# Mutating a nanobody against a Nanohaloarchaea DNA polymerase

Target sequence: MGKVLQDRIDEAAEEVKTTIEALNSGNVDVEDLKIYTTLTKPPEEYGSTAPHVEAVKKAEKRGDSIEAETTVDYVITRGGKSISDKAELTKYAENYDAEYYIENQVIPVALRVLKVFGYTKDELKGKGRQSGLGQF

Starting nanobody (VHH): EVQLAESGGGLVEPGGSLRLSCAASGRISDLLLVGWGRQAPGKQRELVATIFLGFAKKYVDSVKGRFTISRDNAKNTVYLQMNSLKPEDTAVYYCNALLIGEDERVVDSWGQGTQVTVSS

Here is the predicted structure of the unmutated complex.
């Protein structure tokens, strides 16, 4: 009997739930949340805002020199009006925006796999969970 | 079709270190959970480390504090840094991924394996 896939799916769902709980509790290291992107041209040559570009602009105001064709890493932090406003190069990030990571990274990837097996967003976020022994 | 390619295995003395790499290639829409399994002679294959989305890491007790899994978010590459290696770590190490192919099917995929041998 080979039902290995369902067991792996259930394990993944538990990892997702644990991850969401850790994000909400502040129990994830900022260094683990960095996003890598290549700065393909000087920041001033970008026609529209992007998180990595705004993070680089902030770093340059702090005295860093960052050349085009450089891969940078940044974190979406708390505070700011937009995702781009919240972005900081990892070395300057003192916190992170848990809701951003949950709603924009964890849930979209998790549900694409897990919804096929009956999991819902609310279940993964811990909403609508049953507690107590009478359930069984 | 998705392929997982391991590298970095070899022969090392007790107390030594190795770094395993796993590159994923092929038609992949998403990677949900990536990890490393190992199979020692005469034993069943066991998962020893997993990583979800580059930051949620889990280890079996026998490797905690000695092994570190990491993921390069700019690439489809996952690493296993193995420190303080013991003869008991001798095994074929396999990369594993729970992923979605381009056909939207969920697949639990394993690589071909790389040998790690720890002996004096």
């Amino acid at each position: 009997m080979g039902k290995v896939l369902q067991d792996r799916i259930d394990e993944a769902a538990e990892e997702v739930k644990t991850t969401i709980e850790a994000l909400n509790s502040g129990n994830v290291d900022v260094e683990d949340l960095k996003i890598y992107t290549t700065l393909t041209k000087p920041p001033e040559e970008y026609g529209s805002t992007a998180p990595h570009v705004e993070a680089v602009k902030k770093a340059e105001k702090r005295g860093d020199s960052i050349e085009a064709e450089t891969t940078v890493d940044y974190v979406i932090t708390r505070g700011g009006k937009s995702i781009s406003d919240k972005a900081e190069l990892t070395k300057y990030a003192e916190n992170y925006d848990a809701e951003y990571y949950i709603e924009n990274q964890v849930i979209p990837v998790a549900l694409r796999v897990l919804k096929v097996f009956g999991y819902t967003k609310d279940e993964l976020k811990g909403k609508g969970r049953q507690s107590g022994l009478g359930q069984f | 079709e998705v392929q997982l390619a391991e590298s970095g295995g070899g022969l090392v003395e007790p107390g030594g270190s190795l770094r395993l790499s796993c590159a994923a290639s092929g038609r992949i829409s998403d990677l949900l959970l990536v990890g490393w399994g190992r199979q020692a002679p005469g034993k069943q294959r066991e998962l020893v480390a997993t990583i979800f989305l580059g930051f949620a890491k889990k280890y079996v007790d026998s490797v905690k504090g000695r092994f570190t899994i990491s993921r390069d978010n700019a690439k489809n590459t996952v690493y296993l840094q193995m420190n303080s290696l013991k003869p008991e770590d001798t095994a074929v190490y396999y990369c594993n991924a729970l992923l979605i192919g381009e056909d939207e099917r969920v697949v639990d995929s394993w690589g071909q394996g790389t040998q790690v041998t720890v002996s004096s």

The target is a DNA-directed DNA polymerase from Candidatus Nanohaloarchaea, possibly a single domain of it. The site is mostly helical and combines nonpolar residues, including Ala12, Val16, Val109 and Val113, with the charged Arg8, Glu15 and Arg112.

All structures and effects on binding described here are computed, not measured. Numbering is sequential along each chain and follows no antibody scheme. Each design is made from the parent sequence, meaning the best one so far.

## F52R/L98V

When F52R/L98V is introduced into the starting nanobody, predicted binding is greatly weakened. In the parent, CDR2 Phe52 lies against target Val16, Thr19 and Val106, and CDR3 Leu98 meets target Ile9. The variant cannot be placed reliably. A charge on this largely nonpolar patch may be costly, as may shortening Leu98. Neither mutation is kept.

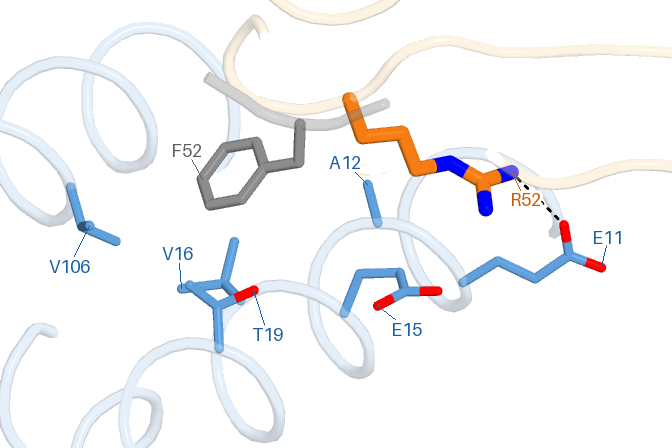
F52R, with the old side chain gray, the new one orange, and target residues including Val16, Thr19 and Val106 blue. Here and below, any dashes link polar atoms that lie close in one sampled model; the discussion ignores those that don't recur across predictions.

## L33W/A56R

The L33W/A56R variant is predicted to be the stronger binder and becomes the parent sequence. In CDR1, Trp33 keeps leucine's contact with target Ala12 and also reaches Glu11. In CDR2, Arg56 rests on target Thr19, as alanine did. Other contacts shift: binder Leu53 gains target Val16 and Thr19, while binder Leu98 loses Ile9. The larger side chains may cover the helix better, but neither can be credited alone.

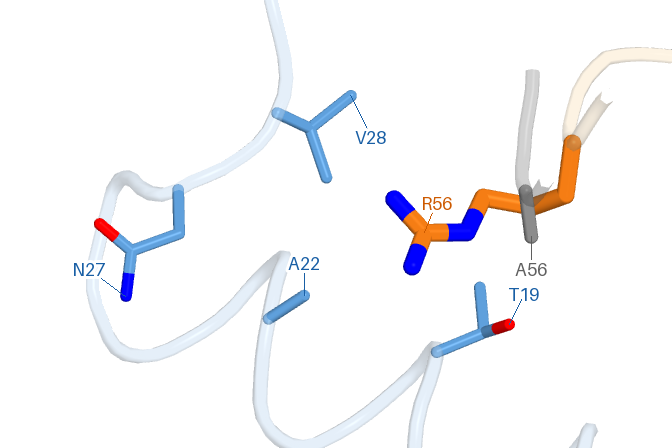
A56R beside target Thr19, Ala22, Asn27 and Val28.

## W33M/N96W

Carrying W33M/N96W, the binder is expected to attach less firmly, so the parent stands. Met33 only grazes target Ala12, where tryptophan covered both Glu11 and Ala12. In CDR3, Trp96 lies against target Arg8 but gives up asparagine's hydrogen bond to it. Either loss could account for the decline.

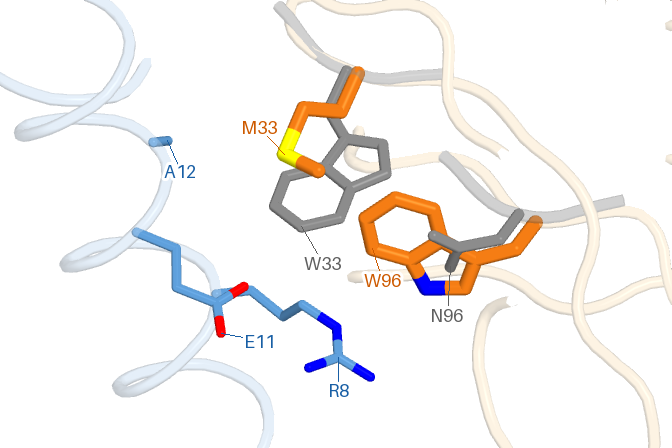
W33M/N96W with target Arg8, Glu11 and Ala12.

## F52K/R56Q

The F52K/R56Q variant is modelled as binding far less strongly than the parent sequence and is dropped. The parent's Phe52 contacts target Glu15, and its Arg56 contacts Thr19. Lysine could in principle pair with that glutamate, but no dependable complex emerges, so the new contacts are unknown.

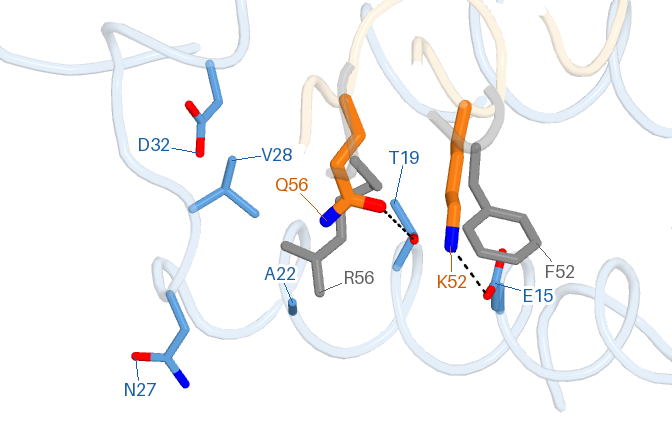
F52K/R56Q near target Glu15, Thr19 and Ala22.

## L32F

Adding L32F should make little difference to predicted binding, and the parent keeps leucine. This CDR1 residue sits among target Ala12, Ala110, Val113 and Leu114. Phenylalanine retains those contacts and adds Val16, while binder Ile100 loses target Val113. The hydrophobic pocket seems to accept a ring without rewarding it.

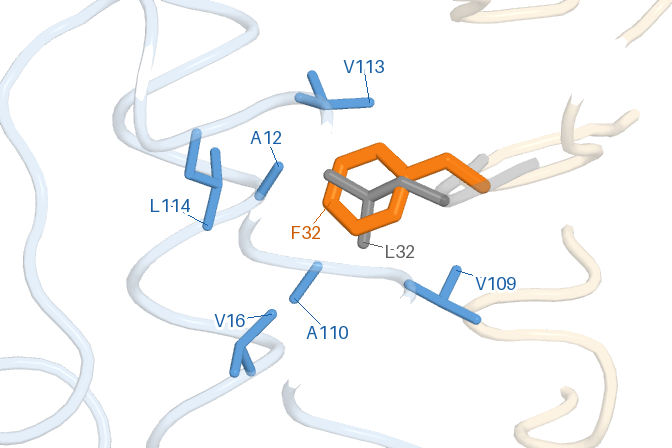
L32F among target Ala12, Val16, Ala110, Val113 and Leu114.

## W33K/D108W

If W33K/D108W is engineered into the binder, the target is predicted to find it a tighter partner. Both mutations are carried forward. Lys33 exchanges tryptophan's packing on target Glu11 and Ala12 for a salt bridge to Glu15. CDR3 position 108 makes the opposite trade: aspartate's salt bridge to target Arg8 gives way to a tryptophan lying against that residue.

Binder Leu98 also regains target Ile9, though a few CDR2 contacts are lost. Lysine suits an acidic neighbour and aromatic rings pair well with arginine, so either mutation could supply the gain.

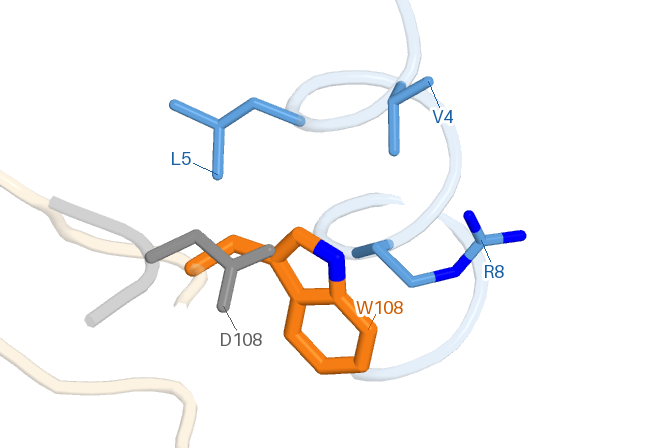
D108W beside target Val4, Leu5 and Arg8.

## D30I/K33L

When D30I/K33L is introduced, predicted binding is weakened, and the pair is set aside. In CDR1, Ile30 replaces a salt bridge to target Arg112 with packing against Val109 and Arg112, while binder Glu104 picks up a bridge to that arginine. Leu33 loses the bridge to target Glu15 and finds no lasting contact. With both charges removed together, this design cannot show which one matters.

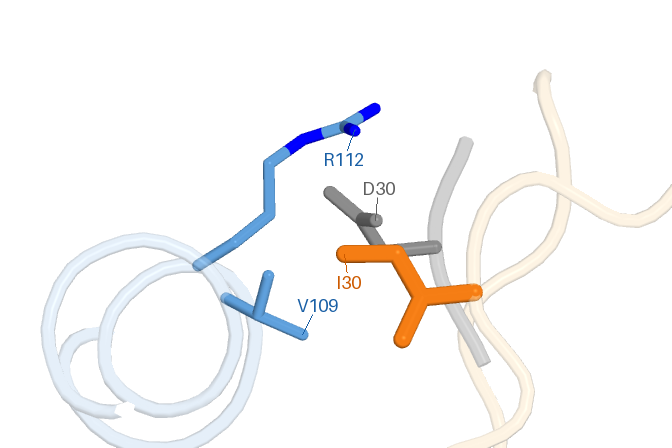
D30I with target Val109 and Arg112.

## R56S

Built from the same parent sequence, R56S is predicted to be a much weaker binder and is not kept. Arg56 only brushes target Thr18, Thr19 and Ala22, and serine retains a light touch on Thr19. Such slight contacts do not explain so large a loss.

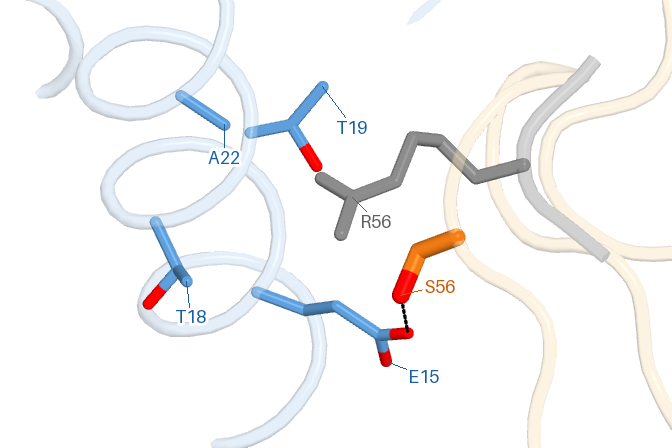
R56S near target Glu15, Thr18, Thr19 and Ala22.

## S29E

With S29E, the binder is expected to attach far less firmly, so serine stays. CDR1 Ser29 lightly contacts target Arg112, whereas glutamate holds no consistent contact despite its complementary charge. Binder Leu53 also loses target Ala110. These small changes leave the size of the drop unexplained.

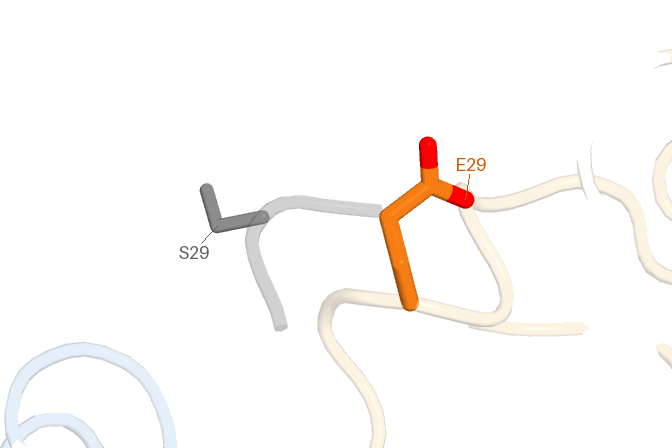
S29E, with the old binder laid onto the new pose and no target residue close enough to draw.

## L31Q/F52R

The L31Q/F52R variant is computed to bind far less strongly than the parent sequence and is discarded. In the parent, CDR1 Leu31 just reaches target Val109, while Phe52 lies across Ala12, Glu15 and Val16. The variant has no trustworthy bound structure. Loss of Phe52 is the likelier cause, given the earlier designs that replace it, although Gln31 may contribute.

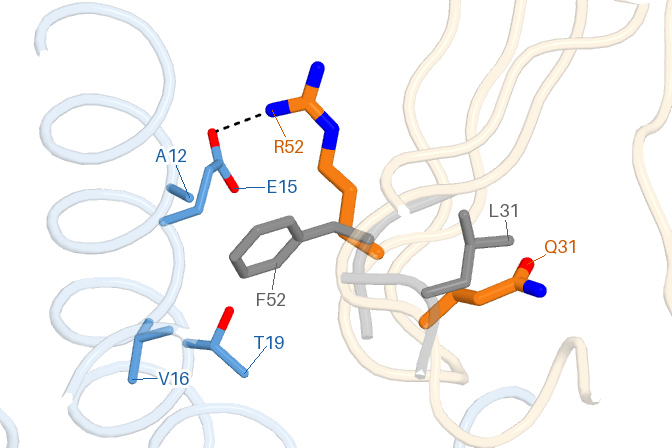
L31Q/F52R with target Ala12, Glu15, Val16 and Thr19.

## D30I

Adding D30I alone is predicted to make binding tighter, and this design becomes the parent sequence. Ile30 gives up aspartate's salt bridge to target Arg112 and settles against Val109, Arg112 and Val113. Covering the valines and the arginine's aliphatic stem is apparently worth more than the ion pair.

This design differs from D30I/K33L only at position 33. That points to K33L as the earlier liability, plausibly through the lost bridge to target Glu15.

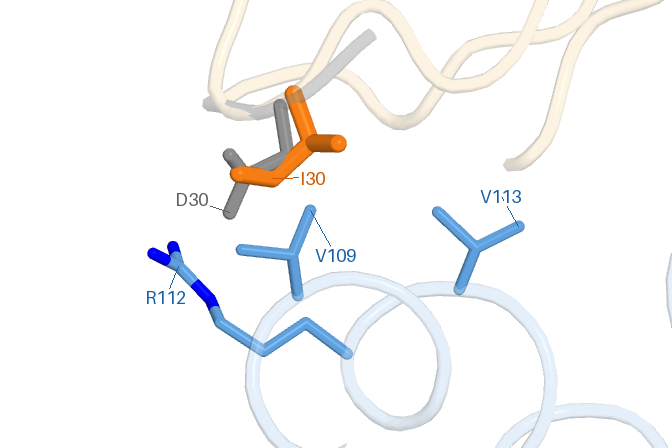
D30I against target Val109, Arg112 and Val113.

## L53W/I100M

If L53W/I100M is built in, the target is expected to find the binder a much looser partner, so the parent is retained. CDR2 Leu53 fits against target Val106, Val109 and Ala110; tryptophan loses Ala110 and reaches Gln105 instead. CDR3 Met100 keeps isoleucine's contact with target Val113 and adds Arg112. Binder Phe55 loses target Val106, suggesting that the bulky indole disturbs nearby packing, though Met100 may share the blame.

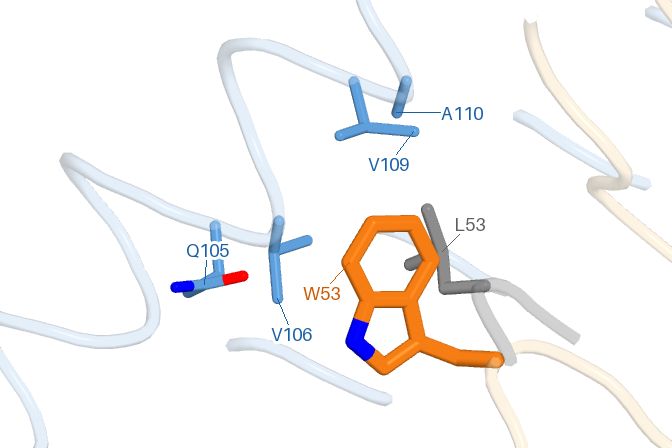
L53W beside target Gln105, Val106, Val109 and Ala110.

## L32E/V106Y

When L32E/V106Y enters the parent sequence, modelled binding is sharply weakened, and both mutations are rejected. The parent's Leu32 contacts target Ala110 and Val113, and its CDR3 Val106 nestles among target Leu5, Val113, Val116 and Phe117. The variant's placement is uncertain. Burying a carboxylate or crowding the valine's pocket with tyrosine could each be responsible.

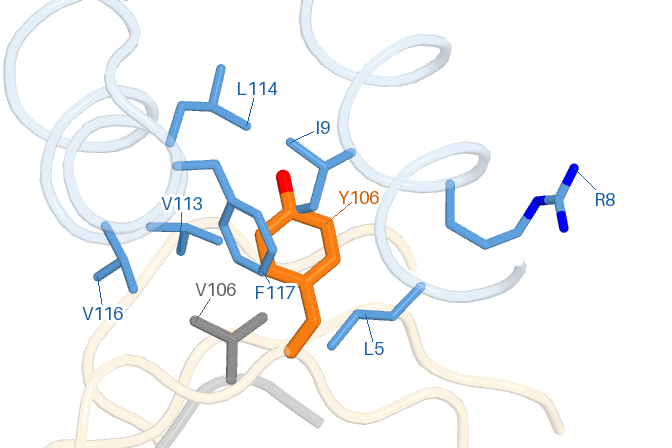
V106Y, with the variant laid onto the earlier design's pose, near target Leu5, Val113, Val116 and Phe117.

## L32I/F52W

The L32I/F52W variant is predicted to be by far the weaker binder and is not carried forward. It yields no reliable complex to compare with the parent, where Leu32 meets target Ala110 and Val113, and Phe52 meets Ala12, Glu15 and Val16. Both replacements are hydrophobic, so shape probably matters: isoleucine branches closer to the backbone, and tryptophan needs more room.

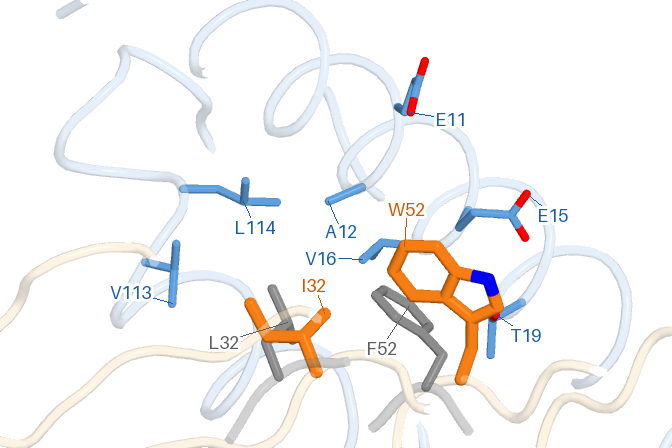
L32I/F52W with target Ala12, Glu15, Val16 and Val113.

## F55H

Carrying F55H, the binder is predicted to attach much less firmly, so phenylalanine stays. CDR2 Phe55 fills a pocket formed by target Thr19, Val28, Asp32, Leu33 and Val106. Histidine merely skims Asp32, which suggests that a smaller, more polar ring cannot satisfy this mostly nonpolar pocket.

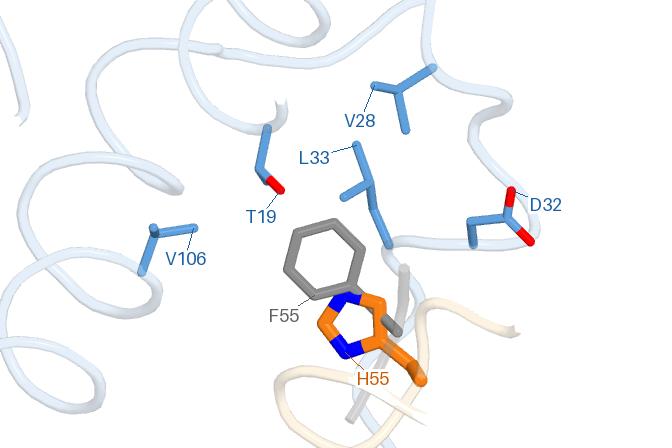
F55H among target Thr19, Val28, Asp32, Leu33 and Val106.

## I100L

The I100L variant is computed to bind about as strongly as the parent sequence, which is retained. The side chain's contact moves from target Val113 to Arg112, apparently an even exchange for this part of CDR3.

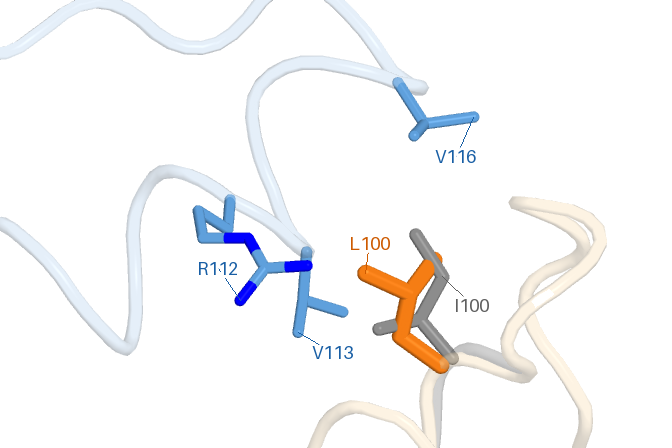
I100L near target Arg112, Val113 and Val116.

## D30I/L33K/A56R/D108W

The best design overall carries these mutations relative to the starting nanobody. It is predicted to bind far better than the start, with a confidently modelled interface.

Final sequence: EVQLAESGGGLVEPGGSLRLSCAASGRISILLKVGWGRQAPGKQRELVATIFLGFRKKYVDSVKGRFTISRDNAKNTVYLQMNSLKPEDTAVYYCNALLIGEDERVVWSWGQGTQVTVSS

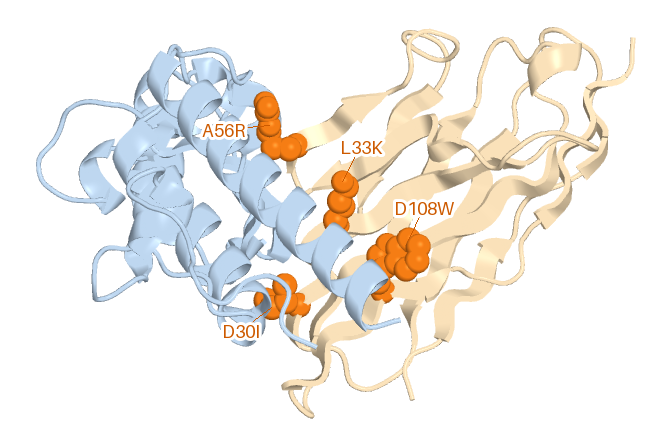
The whole final complex, with the target pale blue, the binder pale orange, and side chains that differ from the start as orange spheres.

## What this target wants from a binder

The predictions favor a closely fitted hydrophobic core. In the binder, Phe55 fills the pocket around target Val28 and Leu33, and Phe52 covers target Ala12 and Val16. Binder Ile30, Leu32, Leu53 and Val106 supply aliphatic packing along the target helix bearing Val109 and Val113. Single mutations support Phe55 and Ile30 directly, while the case for the others rests on contacts and paired mutations.

Around that core, the predictions favor binder Lys33 facing target Glu15, Arg56 near target Thr19, and Ser29 beside target Arg112. Binder Trp108 against target Arg8 belongs to a successful pair, though its own share is unknown. Phenylalanine at binder position 32 and leucine at 100 are tolerated without benefit.

They disfavor histidine at binder position 55, serine at 56, glutamate at 29 and leucine in place of Lys33. Every design replacing Phe52 fares badly, always alongside another mutation. With the same caveat, extra bulk at binder positions 53 or 106, and glutamate or isoleucine at 32, are best avoided.